# Side-chain swaps in a minibinder against PilZ

The target is the Pseudomonas pilus assembly protein PilZ.

Target sequence: MQGASASQNAPQPPQVYRSKGEILACLRPAQQQHIPLRITFSRQDQQFQSFVVEIDETKGLIALDEFIPREAERLLEQGRPFRVDSFHEGIRVTWQIDRPVQFSELDGNRCYWVELPSELTYHQRRNAYRVKLLLTQPATAELSQIDSQVQLRGQLIDLSATGCKLRFHGNVTHLLQPGQLVQSFTAELPIGAINTPINIRHVACTERMEHSEVGVSFHNLGGAAQRQIERLVYQLQRENRRFE

Starting binder: MKTFAELEAMFEANNKGGYEFIKEARRLGLYYSDESVKKQKEYLKTWLELFDMKLEAAEREERQ

Structure prediction before any mutation:
């Protein structure tokens, strides 16, 4: 398997896997990590979501969780073919189900058994979850810690779905320490805002003590906030492409 | 037995997205309630939009 760090960020051509072992190697992570699946029925504009909830290697079957929303049940009863795909951490996996599912239950919950596909498309795409902000993108950041009365104002210099890097004037290494939870963090961008607690991951001051860089991770984001941050990251990536 | 408002608060506090919401809604017997179904549809809409944005971003990166 490829492990070189430089090749992880480069796009690869799509691969079509037809052996049972290769197909299972794609499906086990979907089950183990609860990767959401997009379901697209033939001749249907509405799309649905599911998950892999079980793999029976001996029988060559996989169980898909009940589709959301429930309107999919009628399409499944009709035996309408559907495509399954996922996109997680830069990897797209796609396969087709052409036969009616077997309706069943696992642990009291509805599921649908299907045969392992005879082929599966695996596409390692570019992993683009961290974006640097351009000088033309003003992005202010503010930290405050009520119990210590610390208030710091600086710049957001990069952003990912899980955290960001901040830059402050001067030396802040005496005010912020790795492992510290900062209760109030805001970042203001022209296209949106982030408001969340953060954890300090590292703090470094430049050699001349003119600036400090602080790496942070977002703390206990709710689902809505997580989705908003992901939107900001991908919107910034789109905007940055226009200036390249 | 937890109410839907408590379930919704757990969803907003929990960064696991739809899977953890579905799992907990089933555990609480609330999965098929009108409120849960409405929330599932709202979540799905935003997740599908993000899915498309991620694919579009990956395609732009590869055109370089």
């Amino acid at each position: 398997m490829q492990g070189a760090s430089a090749s992880q960020n480069a796009p690869q051509p799509p691969q079509v896997y037809r052996s049972k072992g290769e197909i299972l190697a794609c499906l086990r992570p979907a089950q183990q990590q609860h990767i959401p699946l997009r379901i697209t029925f033939s001749r249907q504009d509405q799309q649905f979501q599911s998950f892999v909830v079980e793999i029976d290697e001996t029988k060559g079957l996989i169980a898909l969780d009940e589709f959301i929303p429930r309107e999919a049940e009628r399409l499944l009863e009709q035996g309408r073919p559907f495509r399954v795909d996922s996109f997680h951490e830069g990897i797209r996996v796609t396969w087709q189900i052409d036969r009616p599912v077997q309706f069943s239950e696992l642990d009291g919950n509805r599921c649908y058994w299907v045969e392992l596909p005879s082929e599966l498309t695996y596409h390692q795409r570019r992993n683009a979850y961290r974006v640097k902000l351009l000088l033309t993108q003003p992005a202010t950041a503010e930290l405050s810690q009520i119990d210590s009365q610390v208030q710091l104002r600086g710049q957001l210099i990069d952003l990912s779905a899980t955290g960001c890097k901040l830059r402050f004037h001067g030396n802040v290494t005496h005010l912020l320490q790795p492992g510290q939870l900062v209760q109030s963090f805001t970042a203001e961008l022209p296209i949106g805002a982030i408001n969340t607690p953060i954890n300090i991951r590292h703090v470094a001051c430049t050699e001349r003590m003119e600036h400090s860089e602080v790496g942070v991770s977002f703390h206990n984001l709710g689902g809505a906030a997580q989705r908003q941050i992901e939107r900001l990251v991908y919107q910034l990536q789109r905007e940055n492409r226009r200036f390249e | 037995m937890k109410t839907f408002a408590e379930l919704e608060a757990m969803f907003e506090a929990n960064n696991k997205g739809g899977y953890e919401f579905i799992k907990e809604a089933r555990r609480l017997g609330l999965y098929y309630s009108d409120e849960s179904v409405k929330k599932q549809k709202e979540y799905l809409k935003t997740w599908l939009e993000l899915f498309d944005m991620k694919l579009e971003a990956a395609e732009r990166e590869e055109r370089q």

All structures and outcomes here are computed predictions, untested by experiment.

Candidate 1. L50->E likely leaves complex formation about unaffected. In the binder's second helix, L50 rests against target E230, whereas the glutamate finds no lasting partner. Binder E62 also loses touch with target P11. The leucine's contact appears dispensable, and the starting design remains the reference, the best design so far.

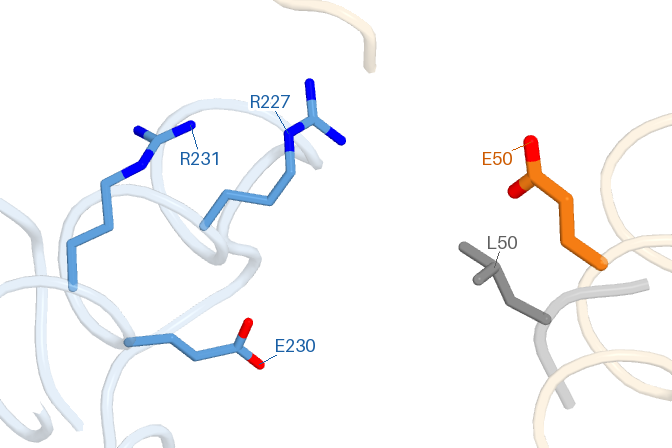
L50->E near target R227, E230 and R231, with the old side chain gray, the new one orange and target residues blue. The close-ups each come from a single predicted structure, whose polar contacts are dashed; the text goes by what most predictions agree on, which may be fewer bonds.

Candidate 2. The predicted outcome of E12->R with E56->P is a large loss of target engagement. Binder E12, in the first helix, only grazes target G223 and A224, and E56 has no stable contact, yet the candidate cannot be placed reliably. Proline may disrupt the second helix, though neither swap is tested alone.

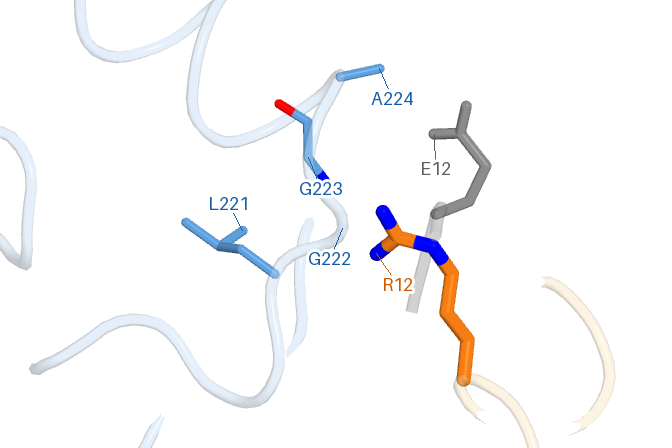
E12->R beside target G223 and A224.

Candidate 3. With W47->F and E62->D, predicted affinity improves over the reference. Both second-helix positions keep their partners: F47 lies against target P36, L37, R38 and Q49, while D62 touches target P11 and pairs with R125. Binder Q40 gains contact with target I68, and binder K41 loses its salt bridge to target E71. The smaller ring may fit better, but the credit cannot be divided. Both swaps carry forward.

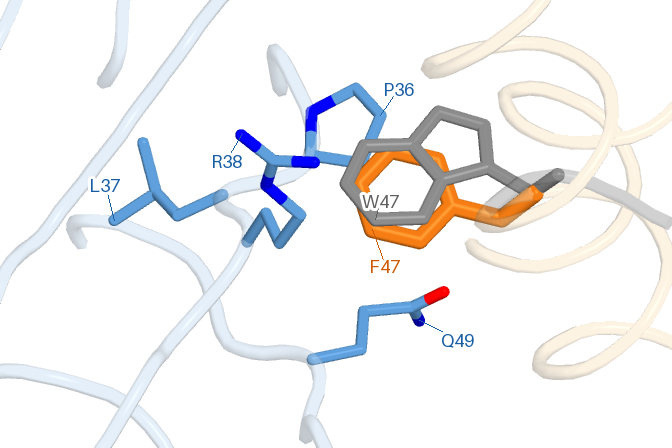
W47->F among target P36, L37, R38 and Q49.

Candidate 4. Adding F47->Y to the binder should make binding much weaker. Where phenylalanine sits against target P36 to R38 and Q49, tyrosine yields no dependable binding arrangement. Its only addition is a hydroxyl, which may be costly to bury in this setting.

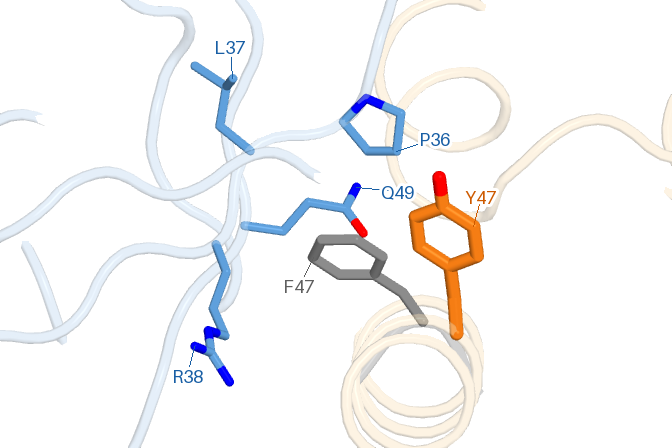
F47->Y among target P36, L37, R38 and Q49.

Candidate 5. E8->L with L48->E likely disfavors complex formation strongly. Binder E8 has no regular partner, but L48 leans on target R38 and Q47, and after the swaps no convincing complex forms. Losing that nonpolar packing is the more plausible cause, even though glutamate could in principle pair with the arginine.

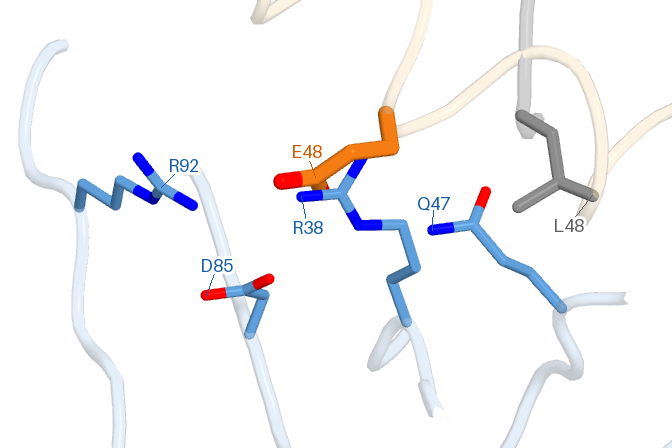
L48->E near target R38, Q47, D85 and R92.

Candidate 6. For L44->D with F51->K, the modelled outcome is a large loss of engagement. In the reference, binder L44 meets target F48, Q49 and P69, while binder F51 nestles against target R38, D85, S86 and F87. The candidate has no trustworthy placement. Both swaps put charge where a hydrophobic side chain was packed, and either could be responsible.

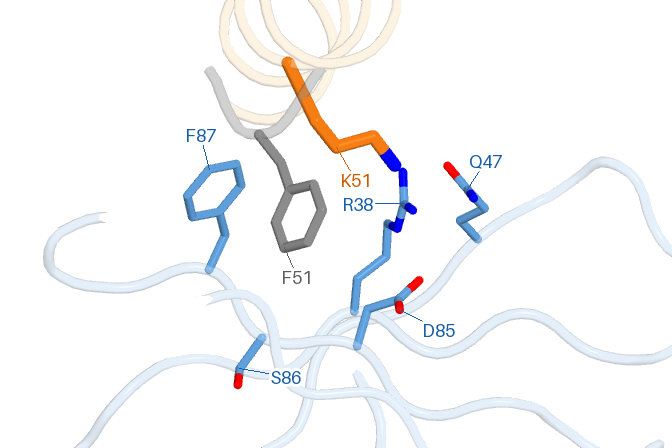
Binder F51->K beside target R38, D85, S86 and F87.

Candidate 7. With R26->K and D62->E, predicted affinity is roughly retained. In the first helix, lysine preserves arginine's salt bridge to target D65 and its contact with N109, suggesting that either positive side chain serves. Binder E62 still pairs with target R125, while its packing moves from P11 to H123 and R125. Neither swap is kept.

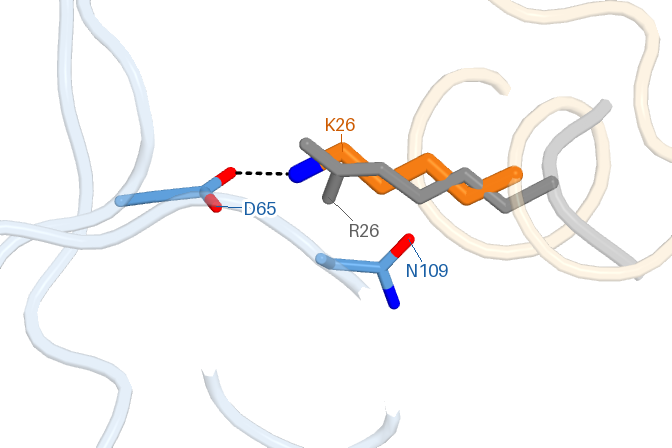
R26->K with target D65 and N109.

Candidate 8. Introducing F51->W into the binder should weaken binding greatly. Tryptophan holds on to target R38 and S86 but gives up D85 and F87, and the binder shifts. Binder D52 loses its salt bridge to target R38, and binder K54 its hydrogen bond to the target F87 backbone. The larger ring seems too bulky for this site.

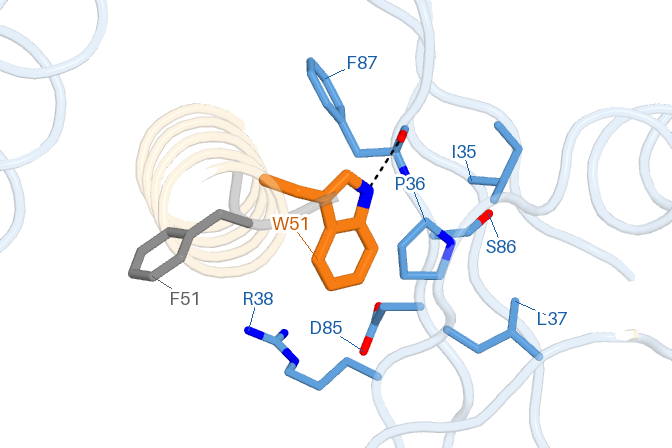
Binder F51->W near target R38, D85, S86 and F87.

Candidate 9. F47->Y with L55->E likely leaves complex formation about unchanged. Y47 keeps the ring's packing and hydrogen-bonds to the backbone of target P36 and R38. Binder L55 touches target F87 and R92, whereas E55 leaves F87 and forms salt bridges with R38 and R92. Binder K54 also gains a salt bridge to target E230. Since tyrosine alone fares so poorly in candidate 4, E55 appears to compensate: a swap's effect can depend on its neighbors. The reference stands.

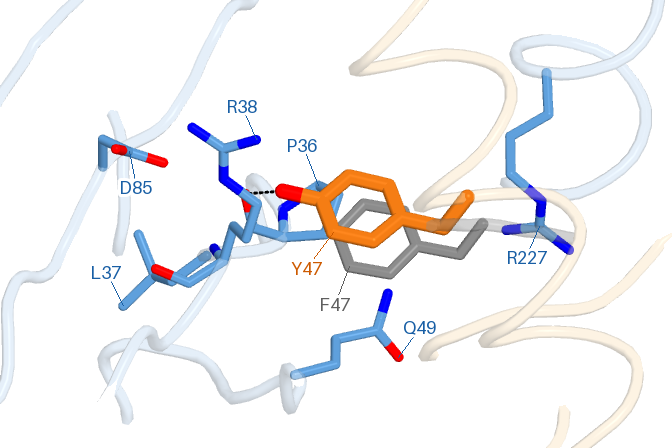
F47->Y with target P36, L37, R38, Q49 and D85.

Candidate 10. The computed outcome of E61->A is essentially no change in engagement. Near the end of the second helix, glutamate merely brushes target R126, and alanine brushes N127. The binder shifts, bringing its A58 against target R125 and breaking the bond from its K54 to target F87. Position 61 seems to contribute little, and the swap is dropped.

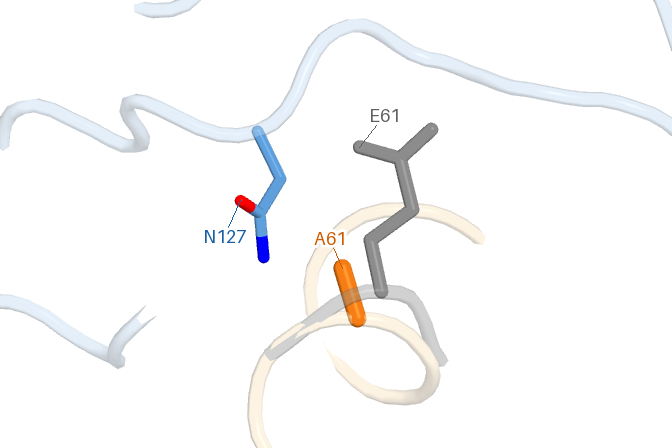
E61->A next to target N127.

Candidate 11. With binder F51->Q, predicted affinity falls below that of the reference. Glutamine only skims target S86 and F87 and loses the ring's contacts with R38 and D85. Binder K54 and A58 trade contacts with target F87 for target E230 and R125, respectively. Read alongside the tryptophan result, this suggests a need for a nonpolar side chain of phenylalanine's size.

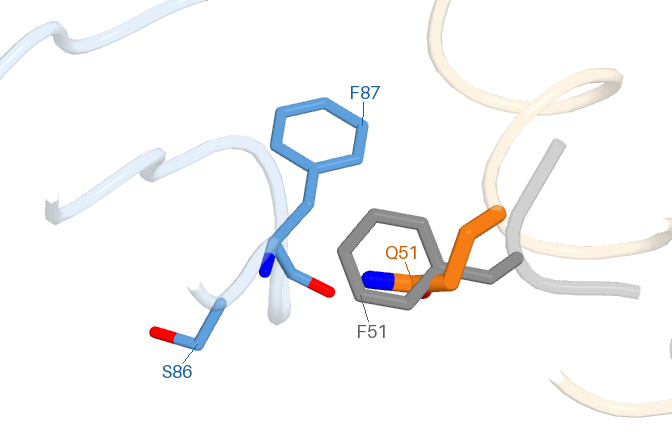
Binder F51->Q beside target S86 and F87.

Candidate 12. Adding L48->P and L55->A should make binding far weaker. The binder's L48 covers target R38 and Q47, and its L55 covers target F87 and R92; without them, no credible complex emerges. Proline probably distorts the second helix while alanine removes packing surface, but their shares are unknown.

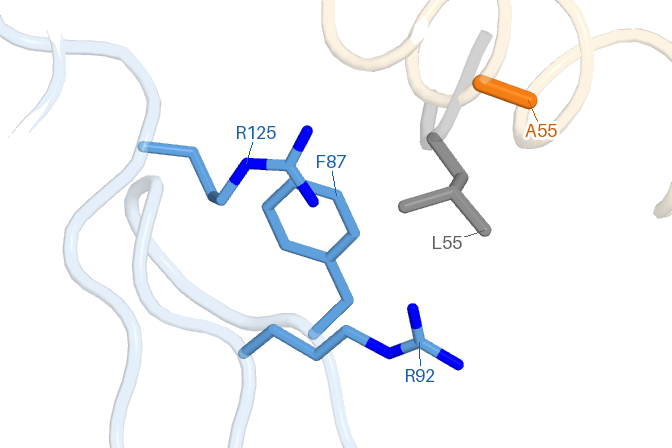
L55->A near target F87, R92 and R125.

Candidate 13. Y19->W with D52->Q likely disfavors complex formation severely. Binder Y19, in the first helix, lies against H34 and F51 of the target, and binder D52 pairs with target R38. The candidate's position on the target is uncertain. Extra bulk at 19, lost charge at 52, or both could explain this.

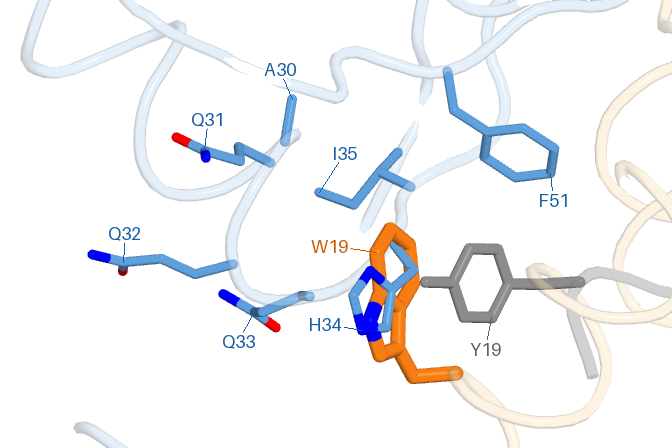
Y19->W beside target H34, I35 and F51.

Candidate 14. The expected outcome of L55->E with D62->L is little change in engagement. E55 again exchanges packing on target F87 for salt bridges to R38 and R92, perhaps offset by the like charge of nearby target D85. L62 gives up target P11 and the R125 salt bridge to rest on P14 and H123. The reference is unchanged.

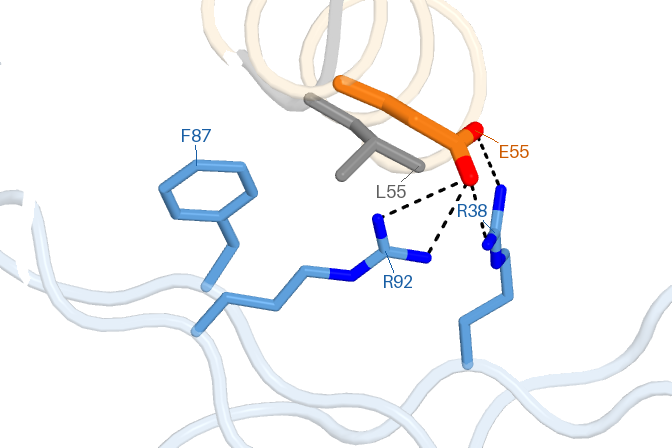
L55->E with target R38, F87 and R92.

Candidate 15. With F4->P, predicted affinity improves over the reference. Neither residue holds a contact with the target, so any effect is presumably indirect; proline is generally better tolerated at the start of a helix, as here, than in the middle. The binder shifts, so that its F11 meets target F87 and its Y19 hydrogen-bonds to target H34. Binder Q40 leaves target I68, and target F87 loses binder A58's packing and K54's hydrogen bond. The swap is kept.

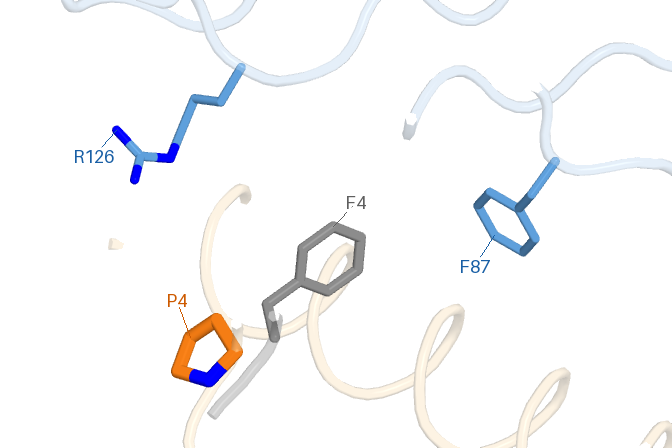
F4->P, shown with target F87 and R126.

The best design overall carries F4->P, W47->F and E62->D, and is predicted to bind far better than the start.

Final binder: MKTPAELEAMFEANNKGGYEFIKEARRLGLYYSDESVKKQKEYLKTFLELFDMKLEAAEREDRQ

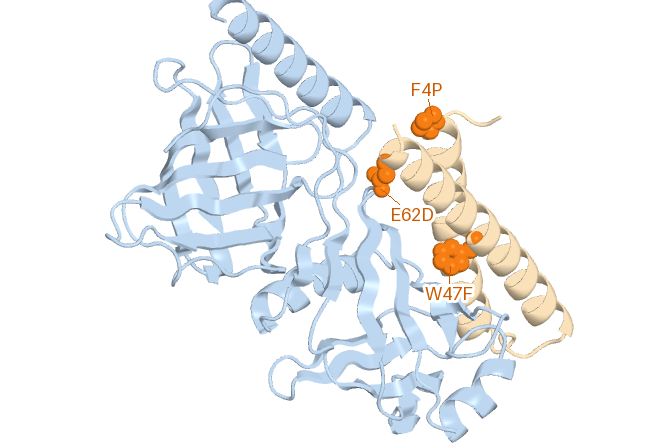
The final complex, with the target pale blue, the binder pale orange and side chains that differ from the start as orange spheres.

Against PilZ, the predictions favor a hydrophobic face on the binder's second helix: phenylalanines at 47 and 51, against target P36 to R38 and D85 to F87, supported by leucines at 44 and 48. Around this core, the best design keeps binder Y19 on target H34, a positive residue at 26 for target D65, and an acid at 52 for target R38, although the evidence for these and the leucines comes only from paired swaps. Binder position 55 accepts leucine or glutamate, positions 50, 61 and 62 appear tolerant, and proline is favored at 4. The predictions argue against a larger or polar residue at 51, tyrosine at 47 without E55, and probably charge at 44 or 48 and proline within the second helix.